Student: How does this starting antibody Fv sit on its target, a regulator of ribonuclease activity B domain-containing protein from Colwelliaceae?

Starting design: VH: EVQLVQSGAEVKKPGESLKISCKGSGYTFTDYWIGWVRQMPGKGLEWMGDIYPDNSNTYYSEKFKVQVTISADKSISTAYLQWSSLKASDTAMYYCARRTIESPDPFDYWGQGTLVTVSS VL: DIVMTQTPLSLSVTPGQPASISCRSSQSLTQFGFELFLHWYLQKPGQSPQLLIYETSNRFEGVPDRFSGSGSGTDFTLKISRVEAEDVGVYYCMQTYQLPLTFGQGTKVEIK

Target: MQNTSKTASTARDMAKFPTDSNGNMLWHMALEGDDLNRPREIQFSVIFSSQELALKFGEILLANNQKLSFCPYLENPEHPWEITAYPEMPASYDNIIGYQMLLENQARKFDGIYDGWYCPPQNL

Computed backbone of the complex, before any changes:
Amino acid sequence: MQNTSKTASTARDMAKFPTDSNGNMLWHMALEGDDLNRPREIQFSVIFSSQELALKFGEILLANNQKLSFCPYLENPEHPWEITAYPEMPASYDNIIGYQMLLENQARKFDGIYDGWYCPPQNL
Amino acid sequence: EVQLVQSGAEVKKPGESLKISCKGSGYTFTDYWIGWVRQMPGKGLEWMGDIYPDNSNTYYSEKFKVQVTISADKSISTAYLQWSSLKASDTAMYYCARRTIESPDPFDYWGQGTLVTVSS
Amino acid sequence: DIVMTQTPLSLSVTPGQPASISCRSSQSLTQFGFELFLHWYLQKPGQSPQLLIYETSNRFEGVPDRFSGSGSGTDFTLKISRVEAEDVGVYYCMQTYQLPLTFGQGTKVEIK
Repeated sequence: MQNTSKTASTARDMAKFPTDSNGNMLWHMALEGDDLNRPREIQFSVIFSSQELALKFGEILLANNQKLSFCPYLENPEHPWEITAYPEMPASYDNIIGYQMLLENQARKFDGIYDGWYCPPQNL
Repeated sequence: EVQLVQSGAEVKKPGESLKISCKGSGYTFTDYWIGWVRQMPGKGLEWMGDIYPDNSNTYYSEKFKVQVTISADKSISTAYLQWSSLKASDTAMYYCARRTIESPDPFDYWGQGTLVTVSS
Repeated sequence: DIVMTQTPLSLSVTPGQPASISCRSSQSLTQFGFELFLHWYLQKPGQSPQLLIYETSNRFEGVPDRFSGSGSGTDFTLKISRVEAEDVGVYYCMQTYQLPLTFGQGTKVEIK
């Protein structure tokens, strides 16, 4: 009845899981049994100072067939409008960073601020 | 009104040096990249390189990296393209154009071009 | 380097008829399903290039709605629904996906 789940697969691959906040989060998910290679919807949030600016950013996402949501964001008075993008992809470090950079580049045109990512765990 | 005004046409001999200019107006010069684009007579467009005038960060096409120097003087909103020793093959129209600091934006406004003729 | 190949290299069009120009890249210009890296320019005779279409399908300010762009991946198209005399010139596609920035060879459009 001995569990042998702590083999060579528990060693942290620093190329896949760098020591920044994103890499640490992904490593934590992997340690909890998440299969990060399985595509899932990942939520990426950008916040804006006005509804007009948020909607202009949202138009770029819609024109590229990117699923999104738009809602008030009451936790930041200076940026009270949130666009969340829902790309479906593996939760790899390269995908997280690459998609974040794509969103940041587009959001800057409208003074948007990247506000992080989240996805629910995908366990066996 | 956004304008990029380039220095006038040049007629030169091989081996001579040259510095041409591109002055931006009607916008915040330090918020945009300035790129240089070559068009040889009867030919298409070739990107030579970009400069970000705020910090002089510069990227070159490998083809042009050792042939030209790109620089800027942000105090007078001017970018430069220069050769230390011209060749006949440098005969071309040279355009400056601007782009935002964020890839993937295109060149949105272009200078009128500077014709450089190099002949013996 | 990303090679941009335009076809045809030359077009002769009867006024009022449509025109279509193809641009193909040597590698995909899609990033996470986004088509943001392909742009079109027109260089009229004796003039500087001018931006027509940016990010595949967006018309630049002042560009007439008879111009439209489409495409994805490696295949992009510029269409002119009804060619007018002022549309004469050389059309270039350009990619901003990666350095070096590269243009297609150009498509010369003339009126028959």

Tutor: All structures and outcomes here are computed, not measured. Numbering is sequential along each chain.

In CDR-L1, VL F32 rests against target M89, N95, G98, Y99 and L102, and VL F34 against target L61, N64, Q66, Y99 and L102. VL Q31 also meets target L102, VL L36 meets target Q106, and VL E35 makes a backbone hydrogen bond to target N64. In CDR-H3, VH E102 lies against target R108, while VH D105 forms a salt bridge with target K109, as does VL E55 of CDR-L2.

Student: What would you anticipate for binding from F to I at VL position 32?

Tutor: A large predicted decline. Phenylalanine covers a mostly hydrophobic patch around target G98, and with isoleucine no reliable pose emerges. A flat ring probably fits over that glycine better than a branched side chain does. The start remains the incumbent, our best design so far.

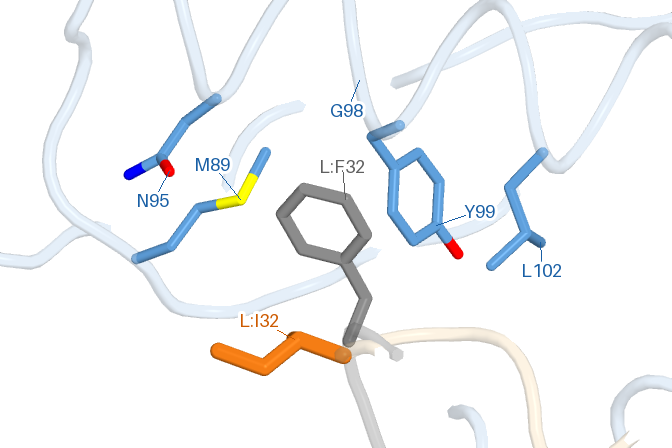
F to I at VL position 32, overlaid on the earlier pose, with the old side chain gray, the new one orange, and target M89, N95, G98, Y99 and L102 blue. Only one of the repeated predictions is pictured each time, with dashes for its possible hydrogen bonds; a bond that most other predictions lack is treated as absent in the text.

Student: Is binding better after E to S at VH position 102, or not?

Tutor: Better, the predictions say. Glutamate leans on target R108, whereas serine sits against target N105 and hydrogen-bonds to its backbone. VH I101 now reaches target R108. A small hydroxyl side chain seems to suit this close approach, and the design becomes the incumbent.

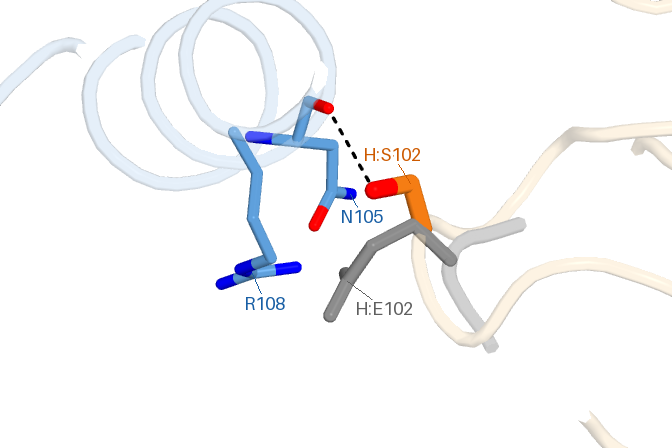
E to S at VH position 102, with target N105 and R108.

Student: After S to R at VH position 102 and E to V at VL position 35, does binding go down?

Tutor: Yes, predicted binding drops sharply. Arginine loses serine's hydrogen bond and only grazes target N105. VH I101 also leaves target R108, and VL Q31 leaves target L102. Valine preserves the backbone bond to target N64, so the bulky, positive arginine is the likelier cause, though neither mutation is isolated.

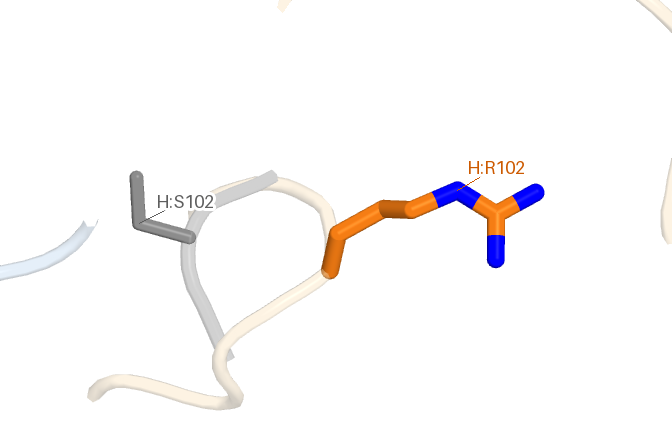
S to R at VH position 102, with the old binder overlaid on the new pose and no target residue near enough to draw.

Student: True or false: I to F at VH position 101 with E to L at VL position 35 changes binding very little.

Tutor: False; modelled binding deteriorates greatly. Phenylalanine meets target R108 as isoleucine does, but leucine loses the bond to target N64. Packing also lapses between VH S102 and target N105, and between VL Q31 and target L102. Either mutation could be unsettling the loops.

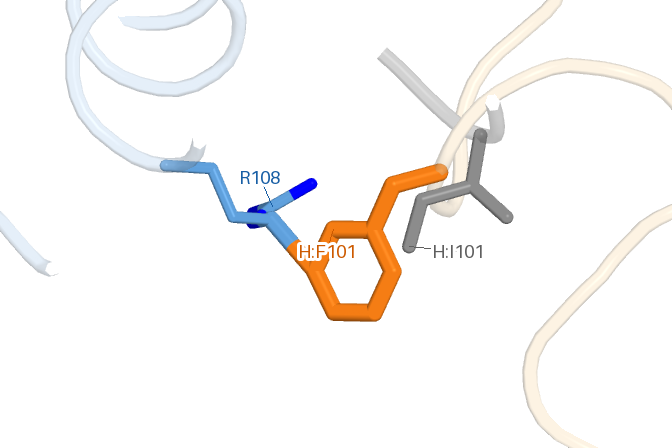
I to F at VH position 101, with target R108.

Student: Would the Fv bind better or worse after D to N at VH position 105 and Q to P at VL position 31?

Tutor: Much worse, by prediction. Neutral asparagine gives up the salt bridge to target K109, and proline scarcely reaches target L102. The pose shifts, breaking the VL E55 salt bridge, the VH S102 hydrogen bond and the VH I101 packing. Lost charge, a constrained backbone or both may be responsible.

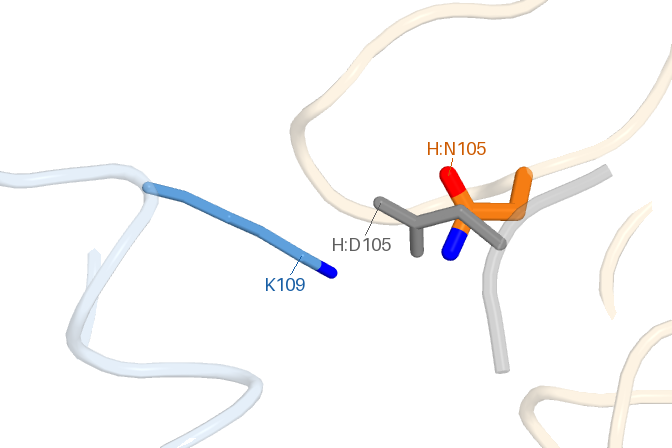
D to N at VH position 105, with target K109.

Student: Are S to D at VH position 103 and P to F at VH position 104 likely to strengthen binding?

Tutor: Yes, that is the prediction. Where serine only brushes target N105, aspartate makes a backbone hydrogen bond to it and a salt bridge with target R108. Phenylalanine merely trades proline's faint touch on target Q106 for one on N105. The charge pairing is a plausible explanation, although removing proline may also help. Both mutations enter the incumbent.

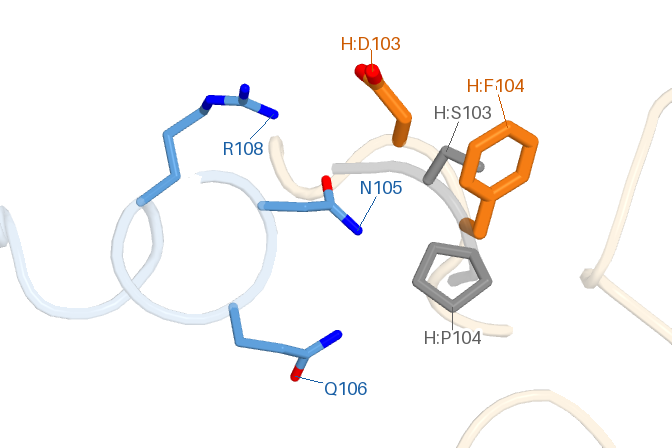
S to D at VH position 103 and P to F at VH position 104, with target N105, Q106 and R108.

Student: What would you expect from S to E at VH position 102 on this incumbent?

Tutor: A decline in predicted binding. Glutamate forms a salt bridge with target R108, but serine's bond to target N105 goes, and VH D103 loses its bonds to both residues. The neighbouring acids may be competing for one arginine.

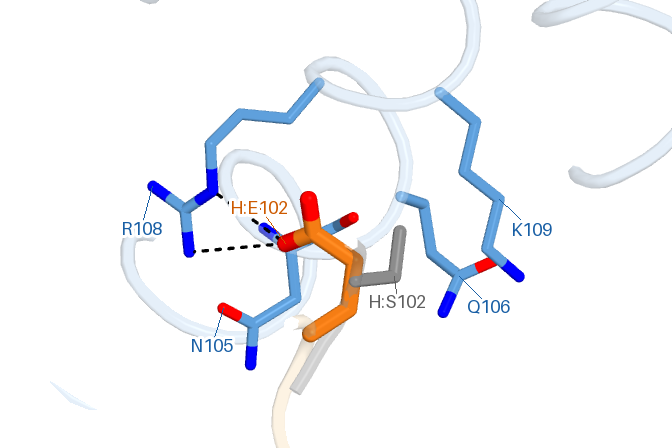
S to E at VH position 102, with target N105, Q106, R108 and K109.

Student: Is binding better after I to Y at VH position 101 and Q to I at VL position 31?

Tutor: No, it is computed to be worse. VH I101 lies against target R108 and K109, while tyrosine keeps only K109. VH S102 moves its packing from target N105 to K109, and VH D103 loses its backbone bond. VL position 31 still meets target L102, so the tyrosine is the more suspect.

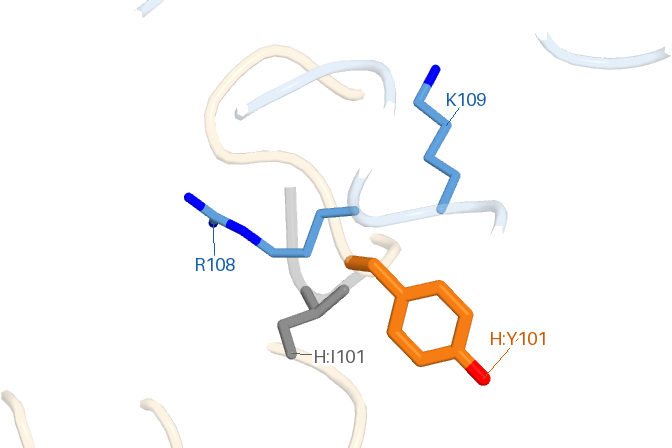
I to Y at VH position 101, with target R108 and K109.

Student: Does binding fall after T to D at VH position 100?

Tutor: No, it is predicted to stay about level. Threonine has no stable contact, while aspartate reaches target K109, and VH D103 gains packing on target N105. However, VH S102 and VL Q31 lose packing, perhaps cancelling the gain. The incumbent stands.

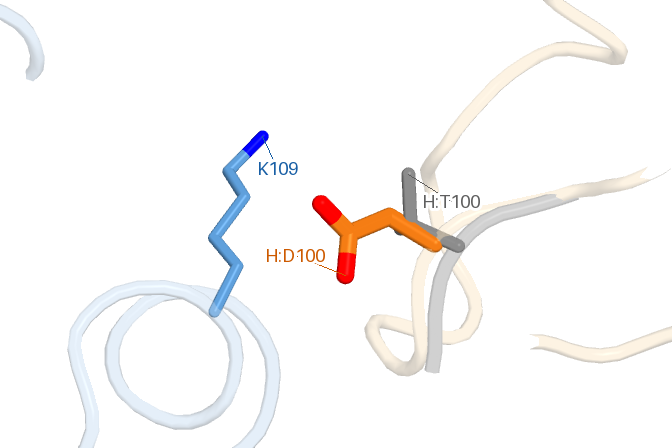
T to D at VH position 100, with target K109.

Student: True or false: I to F at VH position 101 with G to V at VL position 33 makes little difference.

Tutor: False; predicted binding weakens. Glycine skims target N64, and valine settles against target Q66. Phenylalanine keeps target R108 but loses K109, and the polar bonds of VH S102 and D103 disappear. A ring at VH position 101 may disturb its neighbours, though it never appears as a lone mutation.

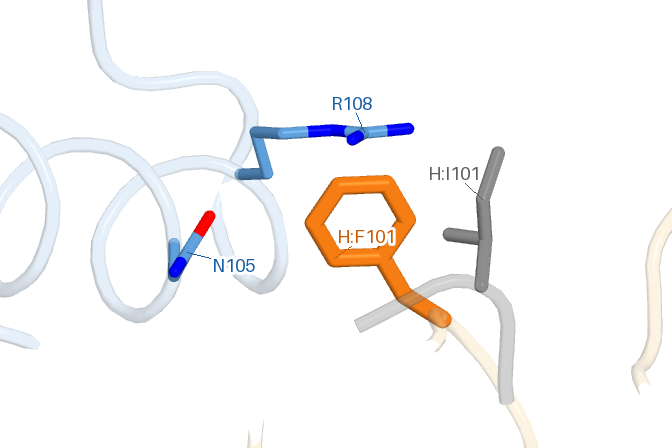
I to F at VH position 101, with the old binder overlaid on the new pose beside target N105 and R108.

Student: Would binding be better or worse after Y to L at VL position 97?

Tutor: Neither; it is expected to be similar. This CDR-L3 position has no lasting target contact with either side chain. Elsewhere, VH D105 gains packing on target K109 and VL Q31 loses it on target L102. The mutation is not kept.

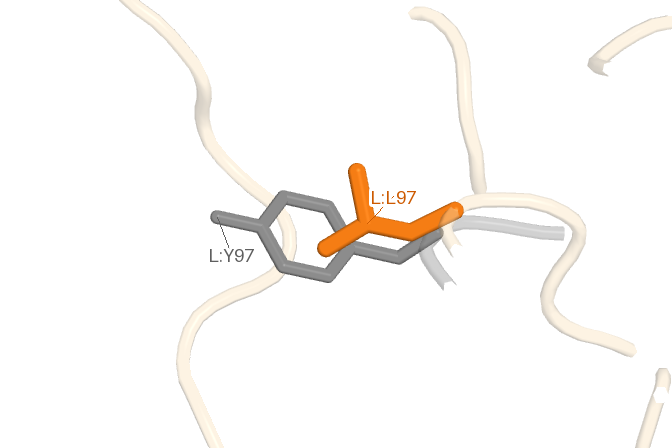
Y to L at VL position 97, with no target residue close enough to show.

Student: Are F to V at VL position 34 and E to S at VL position 35 likely to strengthen binding?

Tutor: No, they are predicted to weaken it severely. In the incumbent, the ring nestles among target L61, N64, Q66, Y99 and L102, and VL E35 bonds to target N64. This design cannot be placed with confidence. Valine is probably too small for that space, though serine may contribute.

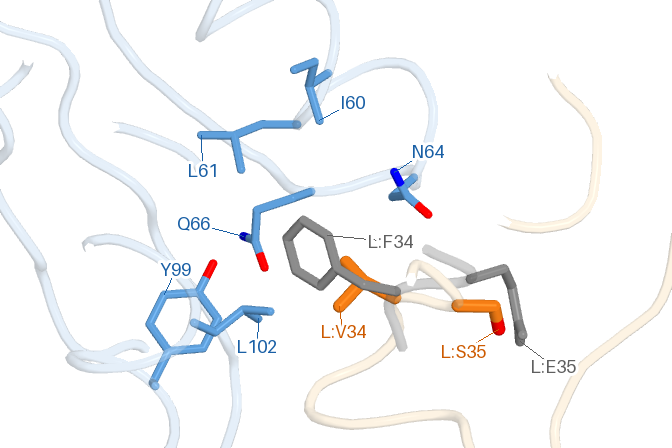
F to V at VL position 34 and E to S at VL position 35, with target I60, L61, N64, Q66, Y99 and L102.

Student: What do you anticipate from S to I at VH position 102 and L to E at VL position 36?

Tutor: A steep predicted decline. With no dependable pose, the reasons are inferences. Isoleucine lacks the hydroxyl for bonding to target N105, and glutamate puts a charge where leucine rests on target Q106.

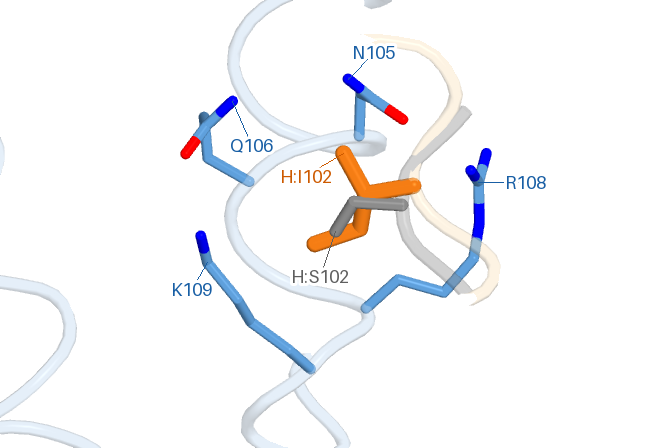
S to I at VH position 102, overlaid on the earlier pose, with target N105, Q106, R108 and K109.

Student: Is binding better after S to T at VH position 102 and G to K at VL position 33, or not?

Tutor: No, it is modelled as worse. Threonine stays against target N105 but loses the hydrogen bond, perhaps because its methyl group turns the hydroxyl away. Lysine, like glycine, hardly meets target N64, so the contacts leave its role unexplained.

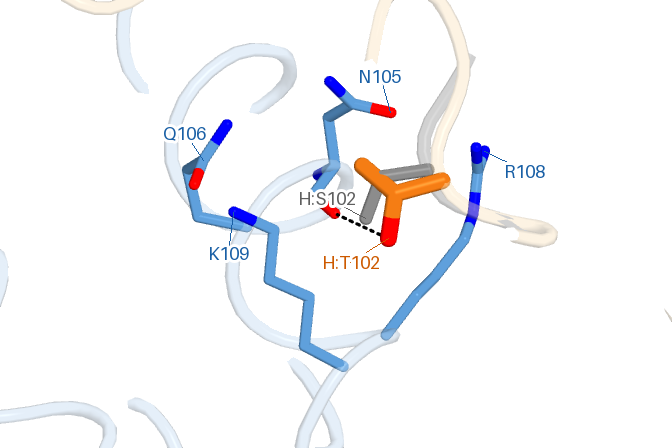
S to T at VH position 102, with target N105, Q106, R108 and K109.

Student: Does binding go down after F to N at VH position 104 and Q to L at VL position 31?

Tutor: No, predicted binding goes up instead. Phenylalanine only grazes target N105, while asparagine hydrogen-bonds to target N105 and Q106. Leucine keeps the contact with target L102, and VL F32 gains a backbone bond to target Q66. Each seems to match its surroundings, amide beside amides and leucine beside leucine, but their shares cannot be separated. Both join the incumbent.

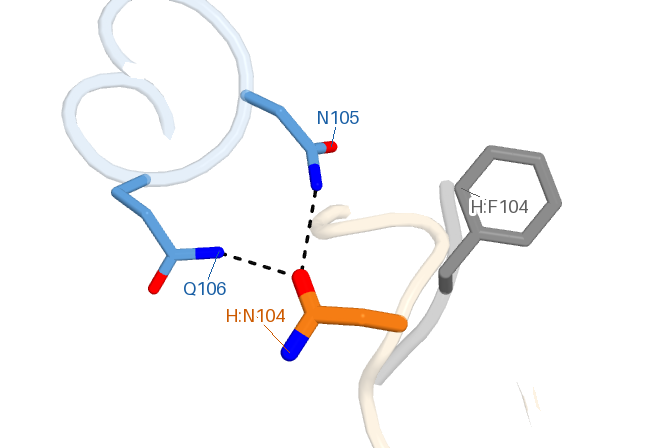
F to N at VH position 104, with target N105 and Q106.

Student: True or false: against this incumbent, T to D at VH position 100 changes binding very little.

Tutor: False; predicted binding improves. Threonine scarcely reaches target K109, whereas aspartate lies against it, plausibly helped by opposite charge, although no salt bridge appears. VH I101 gains packing on target K109, and VH D103 on target N105. The losses seen earlier with this mutation are absent, suggesting that its value depends on its surroundings. It is kept.

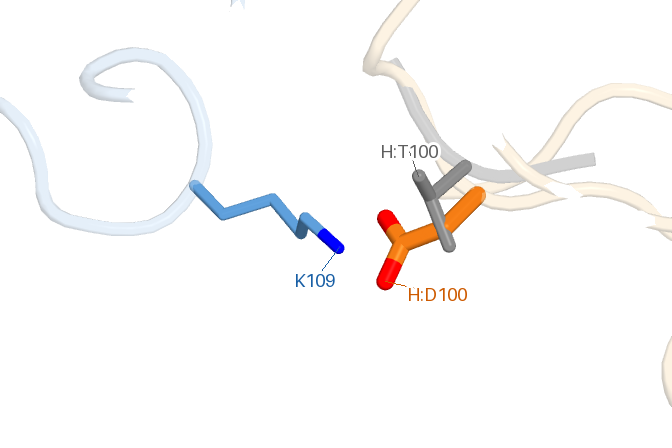
T to D at VH position 100, with target K109.

Student: Which design is best overall?

Tutor: This one, with a confidently modelled interface and predicted binding far better than the start's. It carries VH D100, S102, D103 and N104, plus VL L31.

Final design: VH: EVQLVQSGAEVKKPGESLKISCKGSGYTFTDYWIGWVRQMPGKGLEWMGDIYPDNSNTYYSEKFKVQVTISADKSISTAYLQWSSLKASDTAMYYCARRDISDNDPFDYWGQGTLVTVSS VL: DIVMTQTPLSLSVTPGQPASISCRSSQSLTLFGFELFLHWYLQKPGQSPQLLIYETSNRFEGVPDRFSGSGSGTDFTLKISRVEAEDVGVYYCMQTYQLPLTFGQGTKVEIK

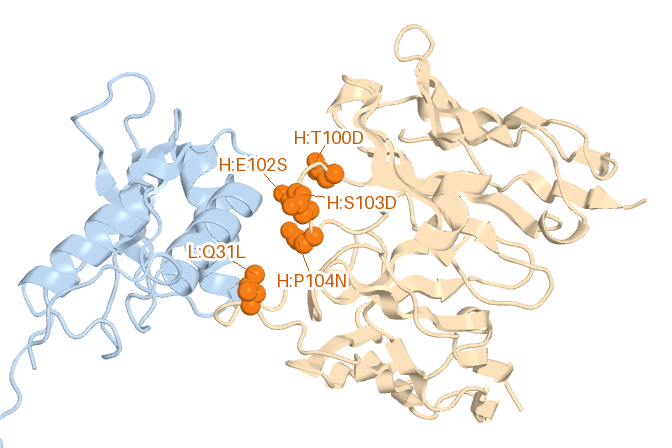
The final complex, with the target pale blue, the binder pale orange and side chains that differ from the start as orange spheres.

Student: So what does this target want from a binder?

Tutor: The predictions favor aromatic rings at VL positions 32 and 34 around target Y99 and L102, flanked by leucines at VL positions 31 and 36, with the VL E35 backbone bonded to target N64. In CDR-H3, they favor isoleucine at VH position 101, small polar VH S102 and N104 facing target N105 and Q106, and aspartates at VH positions 100, 103 and 105 near target R108 and K109.

They disfavor shrinking either CDR-L1 ring, enlarging VH S102, putting a ring at VH position 101, neutralizing VH D105 or charging VL position 36. Apart from isoleucine at VL position 32 and glutamate at VH position 102, those cautions rest on paired mutations.